A surface built from helices, strands and loops asks a binder to solve two chemical problems at once: covering nonpolar side chains that lie among charged ones, and finding hydrogen-bond partners for exposed backbone. The target here, a GRF-type domain-containing protein from Brassiceae, presents such a site.

Target sequence: MSGNWRQNWRRQRIERGFPSACKKCGAAAEIFTSKTAKNPGRLFHGCPNGSEEDKNHLFKWTDESAVEEIDDMKILYDEKIGHLELQSQRCEDGVRSFEKKIEDLGDALAGFEKEMKEMKELVHGYEKNVKSLKKMVVCGVGMMIVYYYFAM

The binder is a 63-residue minibinder with two helices joined by a long loop.

Starting sequence: SPDEARFERAVSLLSRQLRNIARGEPDDGNPQPWPEGPDPDIELIKAAHRWAQEDLAAIRRAQ

Computed backbone of the complex, before any changes:
């Protein structure tokens, strides 16, 4: 959608937006329908006290007023939309950061589990070694006792 | 809301004008002291009307 029509409607105007009253006489602005062949059916803001002999009264096409209002409101609305889009991006970045932290914690937990398993295996190995050593001591002492009785 | 009212007014007047032009509806009878000016750009008016309707719908969804 082009912004060119906005530039065409930004040409100098007496008053931007919808006029409320005629500056010359203070009468409330009214909406009239053009009857000329050049602008048939086109609506305009006019002063009820104006005439061809007194042209200093209010005259402004309603389509100019409407476009000006739409343009002003669209600028404000685009600003609000842009702010919301920025907030959404920050939320998305935050979610990605948390997802990475959760993944890292999962990896760390898996590492601890592996270390615990290795430690349990080492402890089990020590338990077997101690039992084997105890058997050798008992057998050694037993053989020394037997040797003692038969020597003598 | 004030923003919605501004768009509704603009949309209403553009719609009325487009109907006048398309249907050739009779003038409302109000006197016209000097209605000279540039020819209306019908395609621009239609585009502004469509944009205003889209903006109004977006405003209503955001509320």
């Amino acid at each position: 959608m082009s912004g060119n029509w906005r530039q065409n409607w930004r040409r100098q105007r007496i008053e931007r937006g919808f006029p409320s009253a005629c500056k010359k006489c203070g009468a409330a602005a009214e909406i009239f329908t053009s009857k000329t062949a050049k602008n048939p059916g086109r609506l305009f803001h006019g002063c009820p006290n104006g005439s061809e002999e007194d042209k200093n009264h209010l005259f402004k096409w309603t389509d100019e007023s409407a476009v000006e209002e739409i343009d002003d409101m669209k600028i404000l609305y685009d600003e609000k939309i842009g702010h919301l889009e920025l907030q959404s991006q920050r939320c998305e970045d935050g979610v990605r950061s948390f997802e990475k932290k959760i993944e890292d914690l999962g990896d760390a937990l898996a590492g601890f589990e592996k270390e615990m398993k290795e430690m349990k295996e080492l402890v089990h190995g020590y338990e077997k070694n101690v039992k084997s050593l105890k058997k050798m001591v008992v057998c050694g002492v037993g053989m020394m006792i037997v040797y003692y009785y038969f020597a003598m | 809301s004030p923003d919605e009212a501004r768009f509704e007014r603009a949309v209403s007047l553009l719609s009325r004008q487009l109907r006048n032009i398309a249907r050739g509806e009779p003038d409302d009878g109000n006197p016209q002291p000097w209605p000279e000016g540039p020819d209306p750009d019908i395609e621009l008016i239609k585009a502004a009307h469509r944009w205003a309707q889209e903006d109004l719908a977006a405003i209503r969804r955001a509320q």

All structures and binding outcomes here are computed, and none has been checked by experiment. Each candidate is made from, and compared with, the best design so far, called the reference. Replacements always name binder residues.

R9G+A10G alters the first helix, where R9 lies against target F18 and pairs with target E69, and A10 touches target A66 and I70. Predicted binding is far looser than the reference's, and no reliable pose emerges. Lost contacts and glycine's tendency to destabilize helices could both contribute.

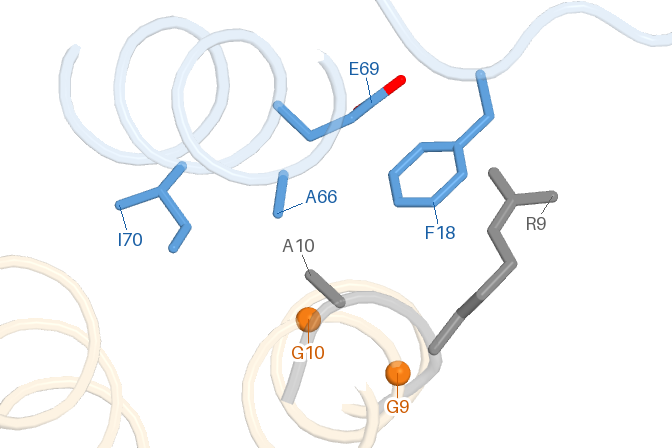
R9G+A10G beside target F18, A66, E69 and I70, with old side chains gray, new ones orange and target residues blue. Dashes in these pictures mark polar contacts in a single prediction; a bond that most other predictions lack is treated as absent in the text.

L13V+N30Y changes a helix leucine touching target F18 and I31, and a loop asparagine touching target F32. Carrying both, the binder is predicted to bind like the reference. V13 exchanges target I31 for T62, while Y30 keeps its contact and hydrogen-bonds to the backbone of target G50. Gains and losses may cancel.

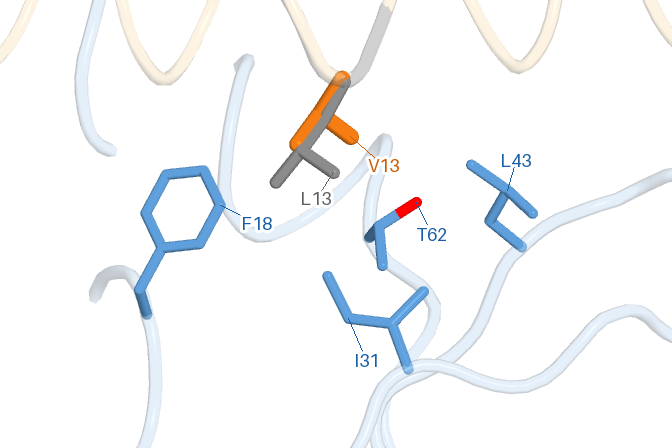
L13V with target F18, I31, L43 and T62.

In the second helix, L44I+I45A replaces a leucine with no steady partner and an isoleucine resting on target D63. Following these replacements, the modelled complex shows essentially unchanged binding. I44 reaches target W5 and W9, perhaps offsetting the contact that A45 gives up.

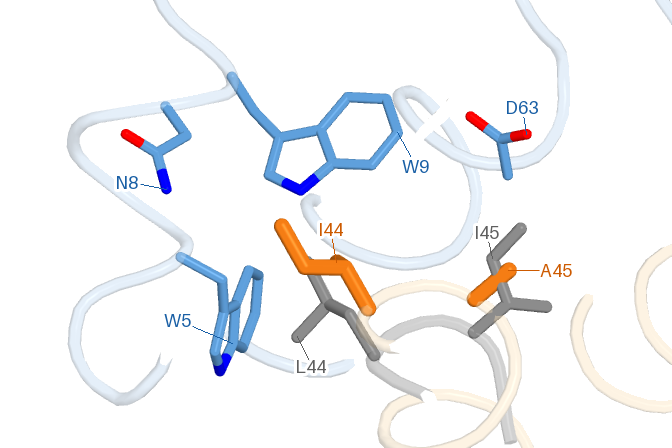
L44I+I45A with target W5, N8, W9 and D63.

Consider E36D, at a loop position that grazes target T36 and K38. It tends to leave predicted binding alone. D36 meets target K38 and hydrogen-bonds to target N39, but such polar contacts may gain little over contacts with water.

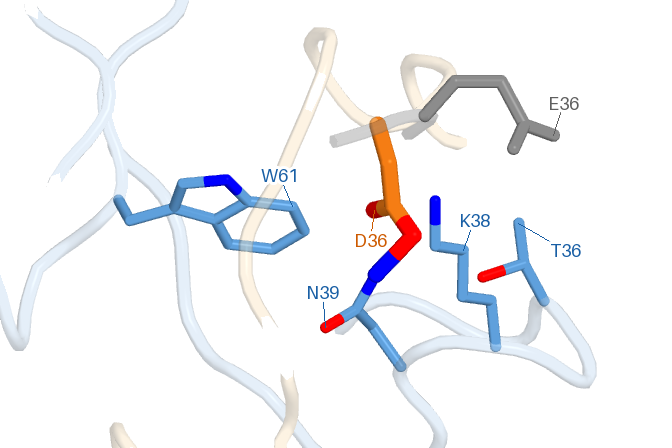
E36D with target T36, K38, N39 and W61.

A58K lengthens a second-helix residue that has no stable target contact. The candidate is computed to be on par with the reference. The lysine only brushes target Y77, probably too lightly to matter.

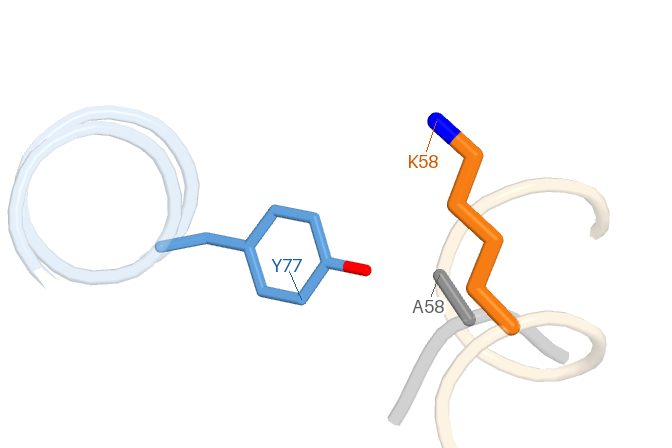
A58K with target Y77.

P40A+A52I replaces a loop proline lying on target R42 and a second-helix alanine lying on target I70. With this pair, the binder is expected to bind worse, and it cannot be placed with confidence. Alanine may slacken the loop, or isoleucine may crowd the interface.

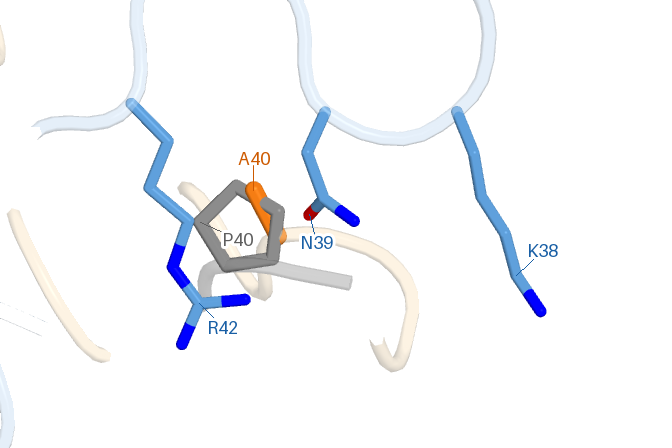
P40A with target K38, N39 and R42.

F7L+P31A changes a first-helix ring touching target I70 and M73, and a loop proline grazing target F32. The resulting complex shows improved predicted binding, and this candidate becomes the reference. L7 retains target M73, A31 meets target K35, and binder Q32 gains a backbone-to-backbone hydrogen bond with target T33. Removing proline may let the loop align with the target strand, though leucine could also supply the gain.

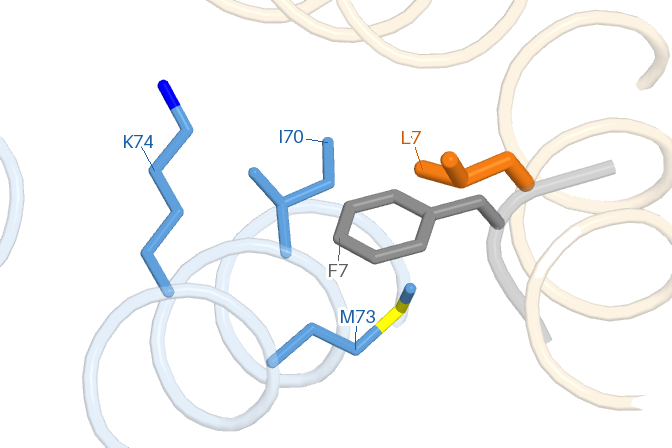
F7L with target I70, M73 and K74.

Take Q17L+E25L. In the first helix, Q17 sits against target R42, L43 and D63, hydrogen-bonding to the target's T62, D63 and L43 backbone, while loop residue E25 skims target G41. The pair greatly worsens predicted binding and leaves no dependable pose. Leucine cannot make glutamine's side-chain hydrogen bonds, a likely cause, although E25L may share responsibility.

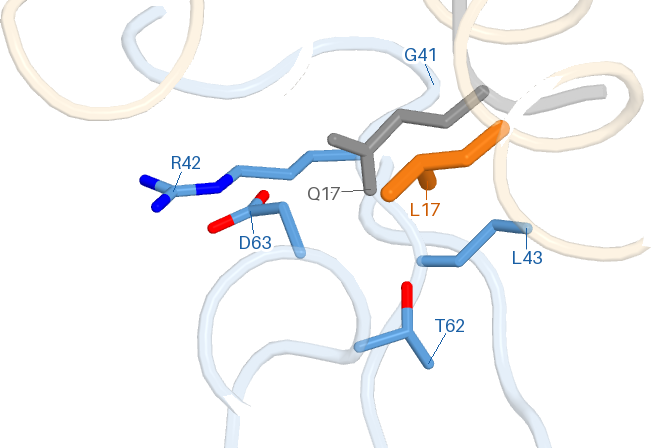
Q17L, laid onto the earlier design's pose, with target G41, R42, L43, T62 and D63.

E36D+D39E swaps two loop acids, the first lightly touching target T36 and the second target K38, N39 and R42. The binder is predicted to be tighter and becomes the reference. D36 hydrogen-bonds to target T36 and N39, and E39 rests on target K38. The second helix also gains contacts with target V67, K74 and Y77. Since E36D alone is neutral in the starting design, the longer reach of E39 may be what helps.

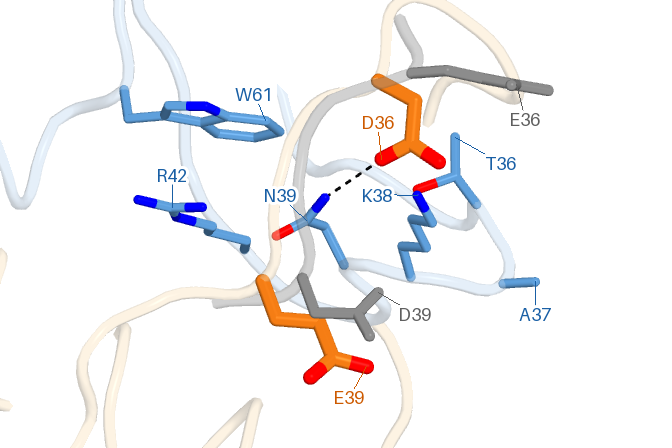
E36D+D39E with target T36, K38, N39 and R42.

A10I enlarges a first-helix side chain that touches target I70. Carrying it, the binder is expected to bind better, and the replacement is kept. I10 spans target F18, E69 and I70, suggesting that its branched hydrocarbon fills space that alanine leaves empty.

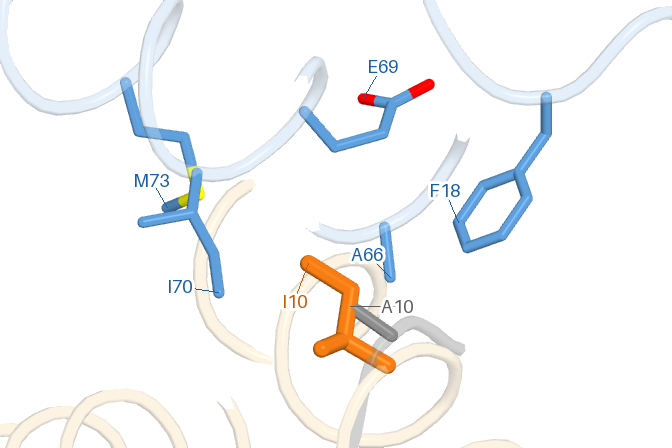
A10I with target F18, A66, E69, I70 and M73.

Q32Y+D55A alters the loop and second helix. Q32 lies on target F32 and F44 and pairs its backbone with target T33 and K35, while D55 hydrogen-bonds to target Y77. After both replacements, computed binding is about the same. Y32 preserves the contacts, plausibly because backbone pairing needs no particular side chain. A55 loses its partner, but binder D3 picks up a bond to target Y77 that may compensate.

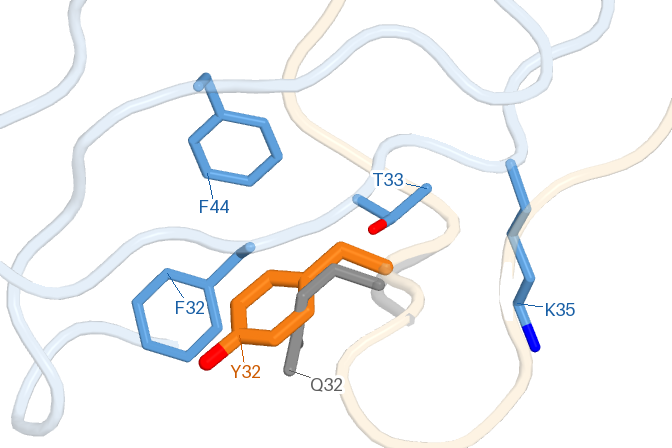
Q32Y with target F32, T33, K35 and F44.

Consider D36Q, which replaces the loop aspartate bonded to target T36 and N39. It tends to leave modelled affinity where it is. Q36 only skirts target T36, F59 and W61, so those hydrogen bonds appear dispensable.

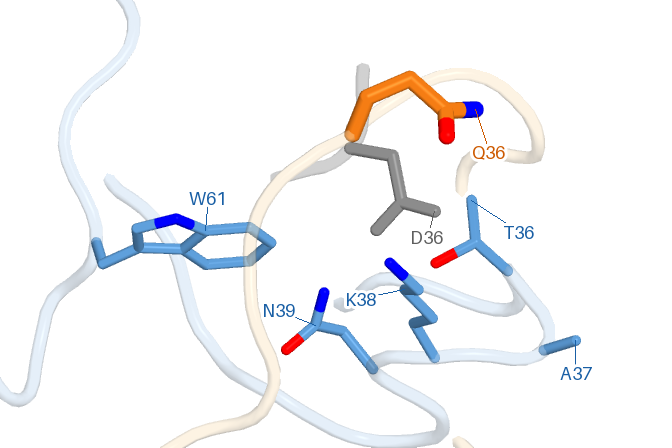
D36Q with target T36, K38, N39 and W61.

R6D reverses the charge of a first-helix residue that forms a salt bridge with target E69 and leans on target M73. Predicted affinity is level with the reference's. D6 loses the bridge and scarcely reaches target M73. The ion pair may be worth little in water, or new contacts elsewhere may offset its loss.

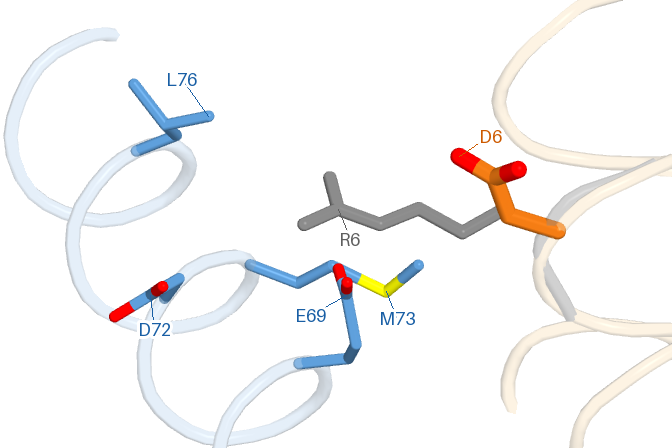
R6D with target E69, D72, M73 and L76.

D36E restores the starting glutamate in place of the aspartate bonded to target T36 and N39. With it, the binder is predicted to bind like the reference. E36 makes only glancing contact with target W5 and T36, strengthening the inference that D39E supplies the earlier gain.

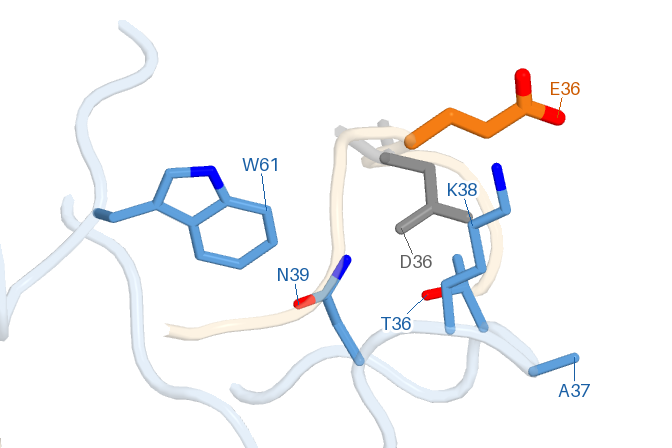
D36E with target T36, K38, N39 and W61.

I21W puts a large ring at a first-helix position that brushes target P40. Following it, the complex shows much the same predicted binding. W21 hydrogen-bonds to the backbone of target P40 and covers target G41 and R42. These added contacts do not explain the lack of gain.

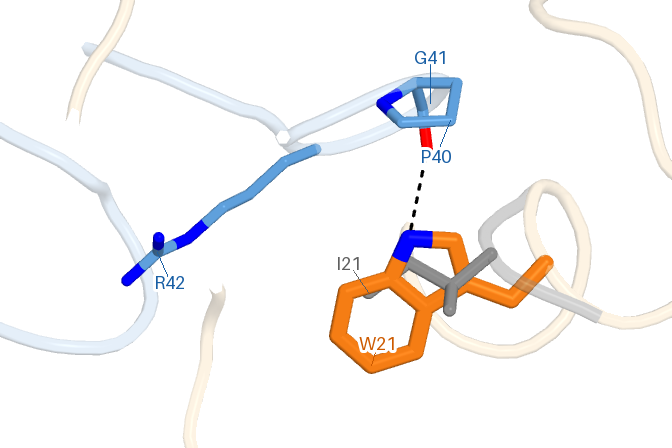
I21W with target P40, G41 and R42.

Take I21R+D36N, which replaces the isoleucine near target P40 and the aspartate bonded to target T36 and N39. It has little effect on computed binding. R21 finds no lasting partner and N36 merely grazes target T36, suggesting that neither position bears much load.

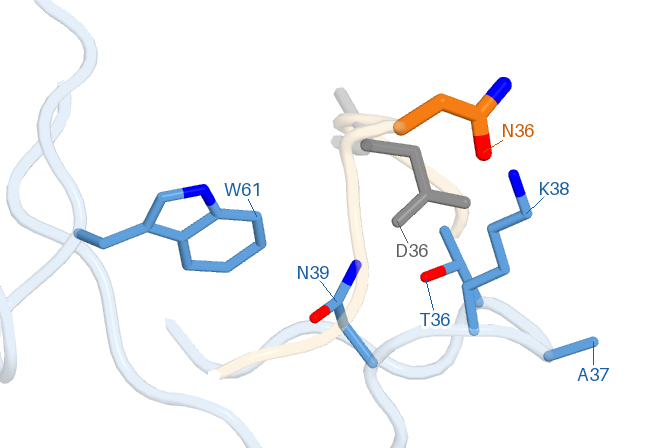
D36N with target T36, K38, N39 and W61.

P26Y replaces a loop proline resting on target T33 and K35. The candidate is expected to be on par with the reference. Y26 keeps target K35 and trades target T33 for P40 and G41, apparently an even exchange.

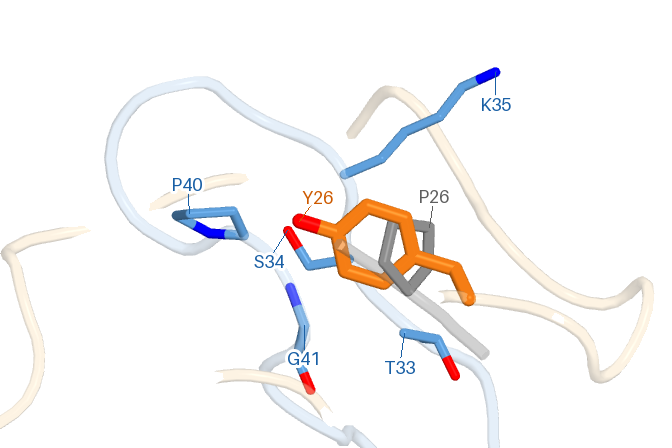
P26Y with target T33, S34, K35, P40 and G41.

The best design carries F7L+A10I+P31A+E36D+D39E. It has a confidently modelled interface and is predicted to bind far better than the start.

Final sequence: SPDEARLERIVSLLSRQLRNIARGEPDDGNAQPWPDGPEPDIELIKAAHRWAQEDLAAIRRAQ

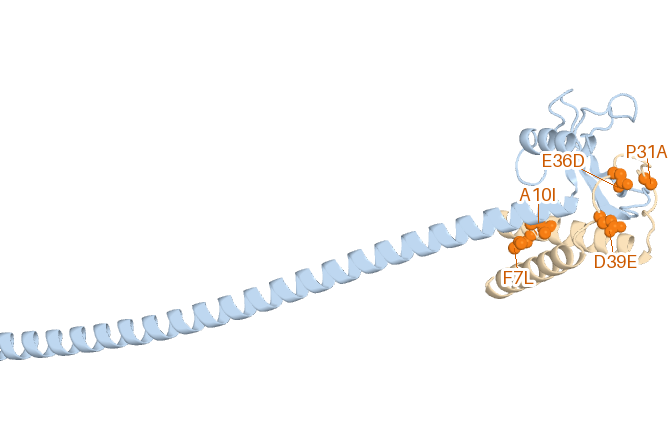
The final complex, with the target pale blue, the binder pale orange and side chains that differ from the start as orange spheres.

For this target, the predictions favor a first helix with aliphatic side chains at binder positions 7, 10, 13 and 14, covering target F18, I31, A66, I70 and M73. Isoleucine at 10 has the clearest support, as the only replacement that helps on its own. Beside this nonpolar patch, they favor keeping binder Q17, whose amide bonds to target D63 and the backbone of target L43.

The favored loop pairs its backbone with target T33 and K35, and carries alanine at 31 (tested only alongside leucine at 7) and glutamate at 39 against target K38. On the second helix, binder W51 covers target I70, K74 and Y77, though it is never varied. Binder positions 6, 21, 26, 36 and 58 tolerate the replacements tried, and an extra contact there does not ensure tighter predicted binding.

The combinations to avoid are glycines at binder positions 9 and 10, leucines at 17 and 25 and, less severely, alanine at 40 with isoleucine at 52. Each warning applies to the pair, since none of these replacements is tested alone.